The target is a UDP-glycosyltransferases domain-containing protein from Phaseoleae.

Target sequence: MEQRSLHVVALPFPAEGHIKPMFNLAKLLRHKGHKITFVNTQHAHNRLQQSTDLPSFDTGFRFTFVADGLPHDVPPNNFSVILSSTSRSKVAEEFLEMLRSFVENPSQWGPPSCVVVDGMMSTIAMDAAEELGVPVIVFRTYSATATWVTIHVSKVIQEGVMKMQDPG

Starting binder sequence: MTEKEKYIEQLEEFIEELAKGGDEKYLERFQVVYDELKKATDPKDRYFLITVGNELILIYKASRQ

All structures and effects on binding described here were computed by a predictive model, and none was measured.

Carrying Phe48→Ile, the binder was predicted to bind far more weakly than the parent sequence, here the starting design. Phe48, on the binder's third helix, had rested against the target's Leu83, Arg88 and Ile124, and the mutant could not be placed with confidence. Isoleucine is hydrophobic too, but shorter and branched near the backbone, so it probably could not span those residues as the flat ring did.

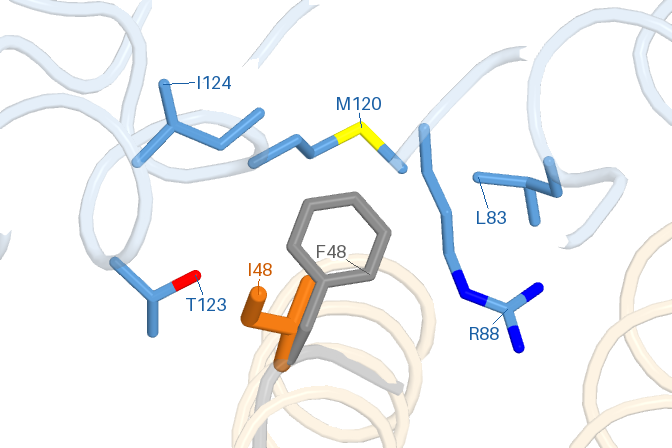
Phe48→Ile laid onto the parent's pose near Leu83, Arg88 and Ile124, with the old side chain gray, the new one orange and target residues blue. Here and below, any dashes link polar atoms that lie close in one sampled model; a bond that most other predictions lack is treated as absent in the text.

The Val32→Ala mutant was classed as strongly affinity-enhancing in the prediction. On the second helix, alanine touched the same target residues as valine, Phe79 and Ser80, but the binder shifted its pose. Its Arg29 gained a hydrogen bond to the backbone of the target's Glu16, and its Asp45 gained one to the target's Ser85. The smaller side chain may have let the helices settle more comfortably. This mutant became the parent sequence.

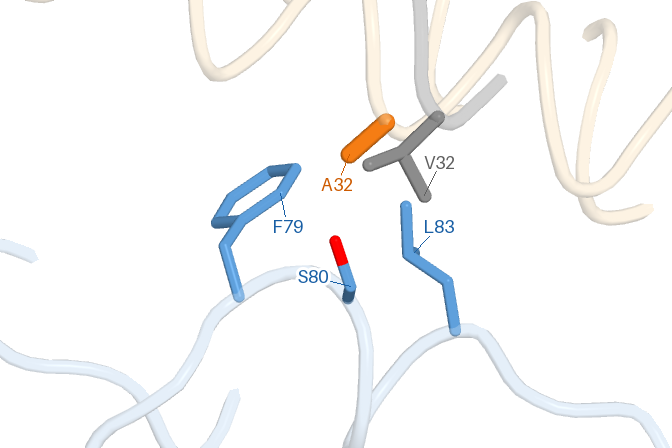
Val32→Ala beside the target's Phe79, Ser80 and Leu83.

Predicted binding with Val52→Gln worsened sharply. Valine on the third helix had sat against the target's Phe79, Leu83 and Met120, and no reliable pose emerged without it. That greasy patch offers an amide few hydrogen-bonding partners, so burying glutamine there was probably costly.

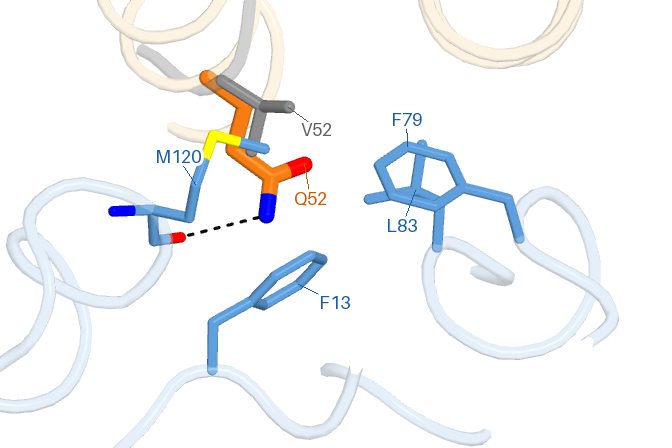
Val52→Gln among the target's Phe13, Phe79, Leu83 and Met120.

With Arg29→Asn, Thr51→Ile and Ile59→Tyr installed, the binder was expected to be far inferior. Asn29 still touched the target's Phe79 but lost the bond to Glu16, while Ile51 met the target's Thr123 as threonine had. Tyr59, on the third helix, kept the contact with the target's Tyr142, reached Met120 and hydrogen-bonded to His18 and Thr141. Elsewhere, the binder's Glu55 gained a bond to Tyr142, and its Phe48 lost touch with the target's Ile124. The new bonds did not rescue the combination, and no single mutation could be blamed.

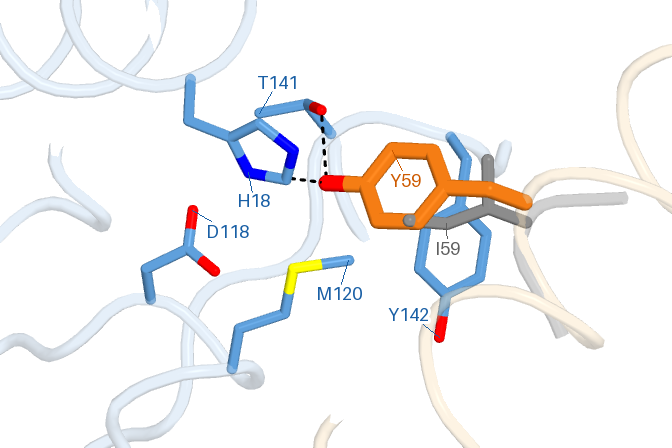
Ile59→Tyr with the target's His18, Met120, Thr141 and Tyr142.

The modelled interaction of the Glu36→Asp mutant lost much of the parent's strength. Glu36, on the second helix, had paired with the target's Arg88 in the starting design but now lay against its Leu83. With aspartate, the binder's placement became uncertain. Removing a methylene group may have reduced the packing and drawn the charge too close to that leucine.

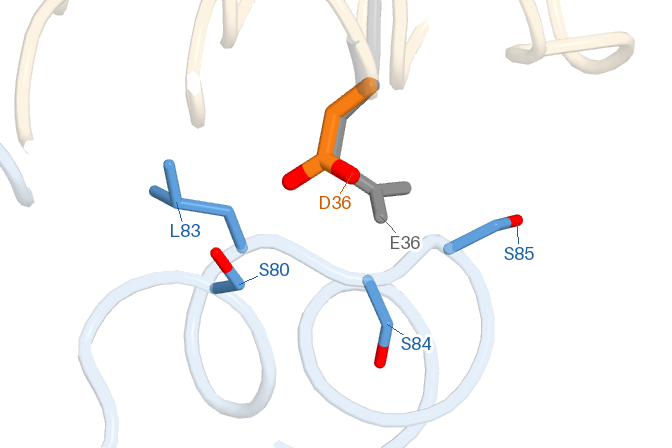
Glu36→Asp laid onto the parent's pose near the target's Ser80, Leu83, Ser84 and Ser85.

The predicted result for Leu56→Val was a large loss of binding. Leucine had extended from the third helix to the target's Phe79 and Met120, whereas the mutant found no dependable pose. Valine was probably too short to cover that surface, and it is also less comfortable in a helix.

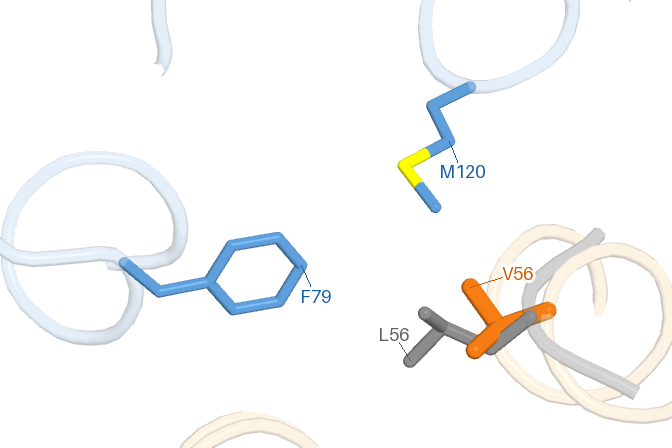
Leu56→Val laid onto the parent's pose beside the target's Phe79 and Met120.

Carrying Leu56→Met, the binder was predicted to bind about as well as the parent sequence. Methionine preserved both contacts, with the target's Phe79 and Met120. Taken with the valine result, this suggested that the position needed hydrophobic reach more than leucine's exact shape. Leucine stayed.

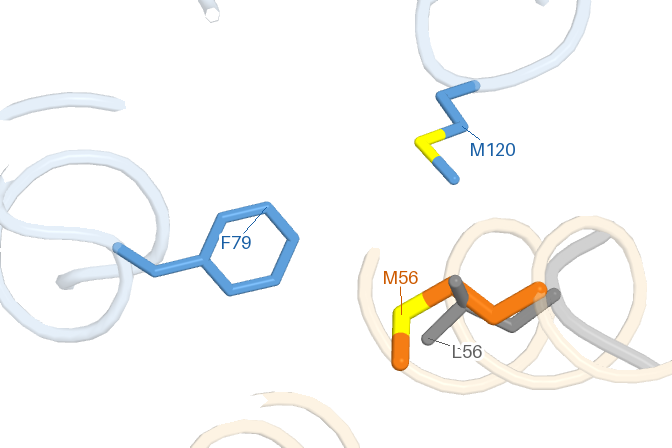
Leu56→Met beside the target's Phe79 and Met120.

The Ile59→Glu mutant was classed as affinity-enhancing by the model. Glutamate still lay against the target's Tyr142, as isoleucine had, and added a hydrogen bond to its His18. The binder's Glu55 also gained a bond to Tyr142. A carboxylate seemed to suit this polar part of the site, although the earlier mutant containing Tyr59 had shown that such bonds guaranteed nothing. Glu59 joined Ala32 in the parent sequence.

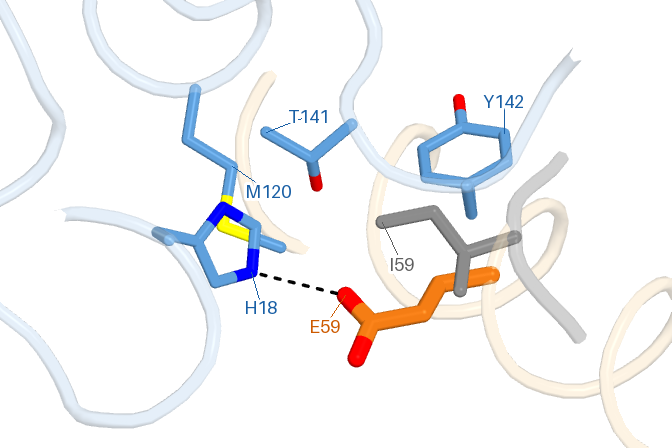
Ile59→Glu with the target's His18, Met120, Thr141 and Tyr142.

Computed binding with Asp45→Trp, Leu49→Tyr and Val52→Tyr, all on the third helix, worsened greatly. Asp45 had made a salt bridge to the target's Arg88 and a hydrogen bond to Ser85, while tryptophan made no lasting contact. Tyr49 only grazed the target's Leu83, on which leucine had rested, and Tyr52 kept Leu83 and Met120 but traded Phe79 for Arg88. The binder's Phe48 left Leu83 and Ile124 for the target's Thr123. Both the lost polar pairing and crowding by three rings could have contributed.

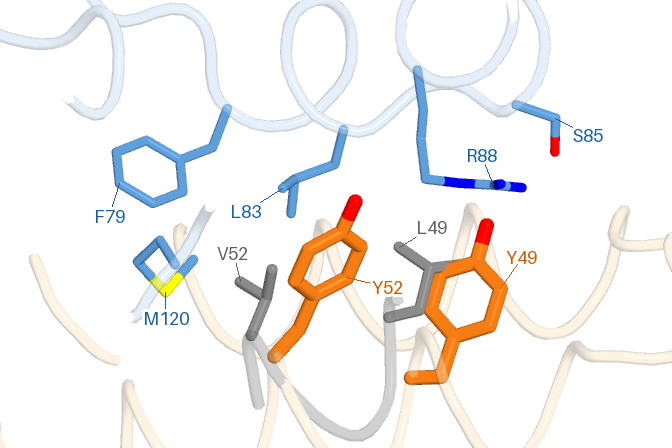
Val52→Tyr and Leu49→Tyr near the target's Phe79, Leu83, Ser85, Arg88 and Met120.

With Lys44→Leu installed, the binder was predicted to be much poorer. Lysine, near the start of the third helix, had only brushed the target's Arg88 and Asp127, yet the mutant could not be positioned reliably. Such light contacts did not explain so large a loss.

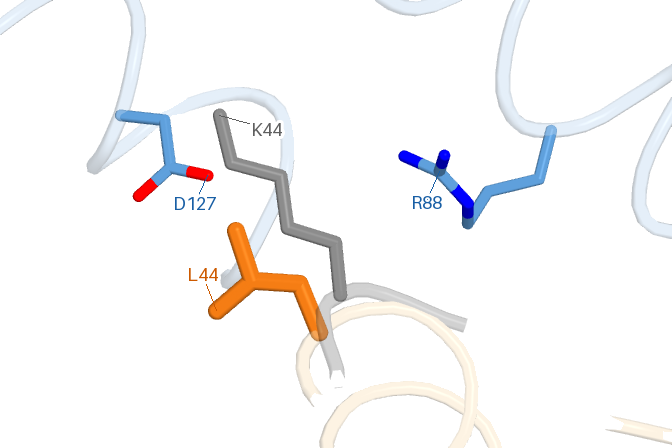
Lys44→Leu laid onto the parent's pose near the target's Arg88 and Asp127.

The interaction made by the Leu58→Met mutant kept roughly the parent's strength in the prediction. Both side chains leaned from the third helix onto the target's Tyr142, so one flexible hydrophobic group apparently served as well as the other. The mutation was not kept.

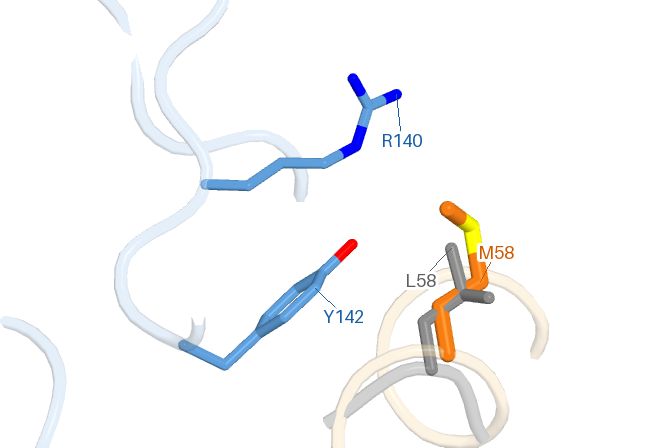
Leu58→Met beside the target's Arg140 and Tyr142.

The computed verdict on Leu58→Lys was essentially no change in binding. Lysine maintained the contact with the target's Tyr142, presumably through its aliphatic stem, while bringing a positive charge near the target's Arg140. Any repulsion seemed tolerable, perhaps because the tip could turn toward solvent. Leucine again remained.

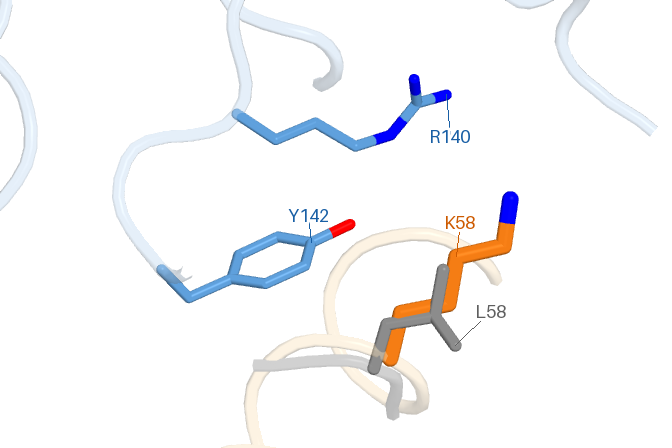
Leu58→Lys beside the target's Arg140 and Tyr142.

Carrying Glu3→Ala, Glu36→Asn and Leu49→His, the binder was predicted to be weaker than the parent sequence. Position 3, on the first helix, had no stable target contact with either side chain. Asn36 stayed against the target's Leu83 and added a hydrogen bond to the backbone of Ser80, but His49 made only glancing contact with Leu83 and Ser85. The binder's Val33 also lost Leu83, and its Arg29 lost the bond to the target's Glu16. Thinner packing around Leu83 was a plausible cause, though the mutations could not be separated.

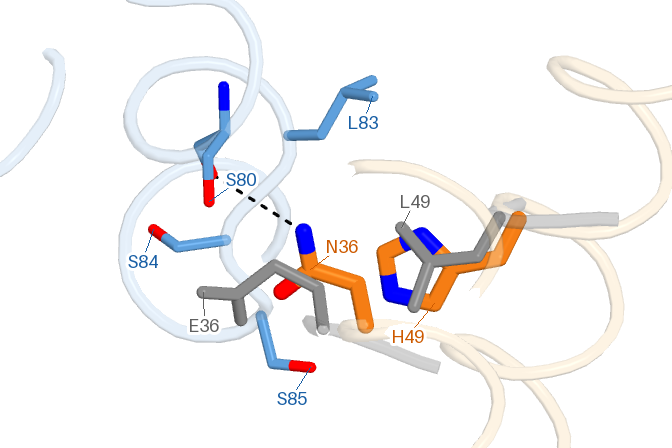
Glu36→Asn and Leu49→His near the target's Ser80, Leu83, Ser84 and Ser85.

The mutant combining Arg29→Phe, Glu36→Asn and Tyr47→Arg was classed as affinity-enhancing in the model. Phe29, on the second helix, gave up the bond to the target's Glu16 but extended its contacts from Phe79 to Phe13, Leu83 and Met120, a hydrophobic cluster well suited to a ring. Asn36 again bonded to the target's Ser80 backbone. Arg47, on the third helix, kept tyrosine's contact with the target's Thr123 and added a salt bridge to Asp127.

The binder's Asp42, in a loop, also paired with the target's Arg88, while its Leu49 and Ala62 lost contact with Leu83 and Tyr142, respectively. Since Asn36 had also appeared in a weaker mutant, Phe29 and Arg47 were tempting explanations, but neither was tested alone. All three mutations entered the parent sequence.

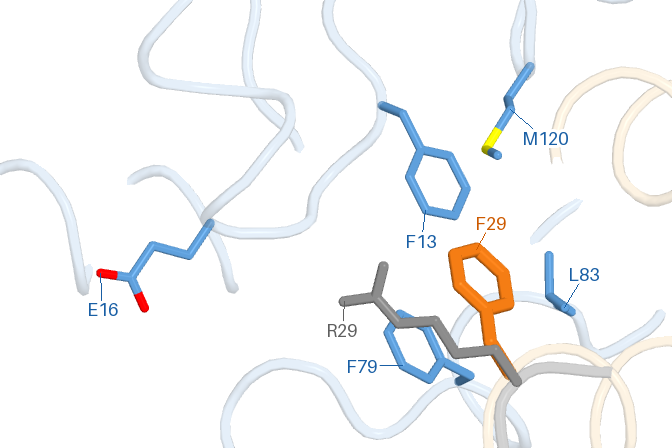
Arg29→Phe among the target's Phe13, Glu16, Phe79, Leu83 and Met120.

Predicted binding with Gly21→Arg held about level. Neither residue at this first-helix position made a persistent contact with the target, so the added charge had no evident partner there. Glycine was retained.

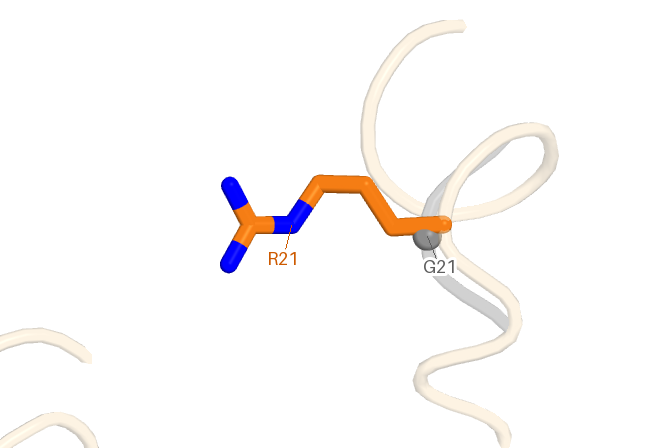
Gly21→Arg, with no target residue close enough to be drawn.

With Phe48→Leu installed, the binder was expected to be far inferior to the parent sequence. Leucine kept the target's Arg88 and picked up Thr123, but lost Leu83 and Ile124. The binder's Phe29 also came away from the target's Phe13, Leu83 and Met120, and new contacts from its Leu49 to Arg88 and its Thr51 to Thr123 did not compensate. As with isoleucine, an aliphatic side chain seemed unable to replace the ring that seated the binder.

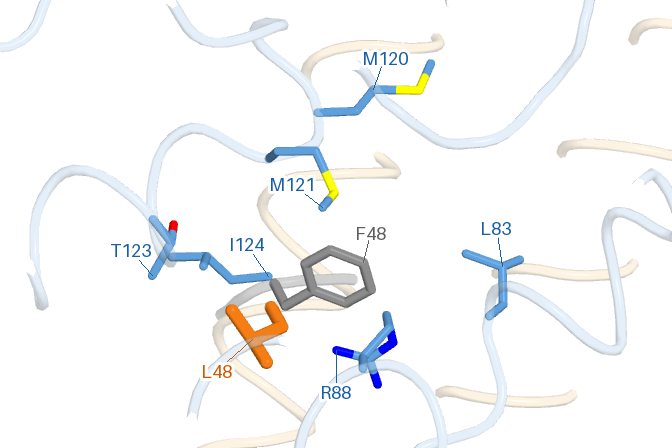
Phe48→Leu near the target's Leu83, Arg88, Met120, Thr123 and Ile124.

The best design overall therefore carried Arg29→Phe, Val32→Ala, Glu36→Asn, Tyr47→Arg and Ile59→Glu. It had a confidently modelled interface and was predicted to bind far better than the starting design.

Final binder sequence: MTEKEKYIEQLEEFIEELAKGGDEKYLEFFQAVYDNLKKATDPKDRRFLITVGNELILEYKASRQ

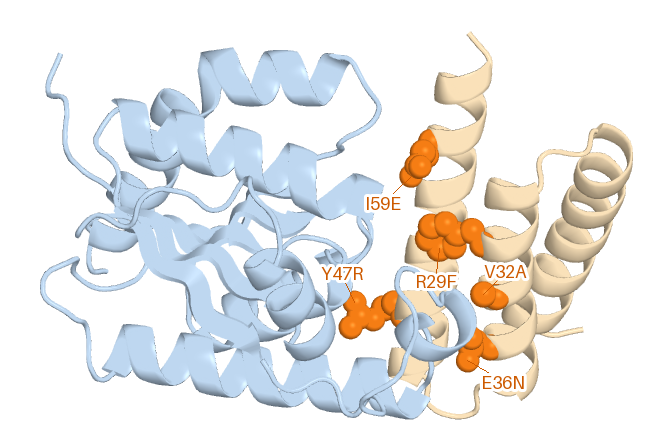
The final complex, with the target pale blue, the binder pale orange and the side chains that differ from the start as orange spheres.

The predictions favored a binder whose second and third helices covered the target's hydrophobic patch around Phe79, Leu83, Met120 and Ile124. On the binder, that meant an aromatic ring at 48, a compact hydrophobe at 52, leucine or methionine at 56, and a small residue at 32. Around this core, the favored design placed carboxylates at 42 and 45 against the target's Arg88, at 55 against Arg140 and Tyr142, and at 59 against His18. Phenylalanine at 29, asparagine at 36 and arginine at 47 were favored as a set, adding hydrophobic cover, a backbone hydrogen bond and a salt bridge to the target's Asp127.

Binder positions 21 and 58 tolerated the changes tried. The predictions argued against smaller aliphatic side chains at 48, valine at 56, glutamine at 52, aspartate at 36, leucine at 44, and bulky rings placed together at 45, 49 and 52.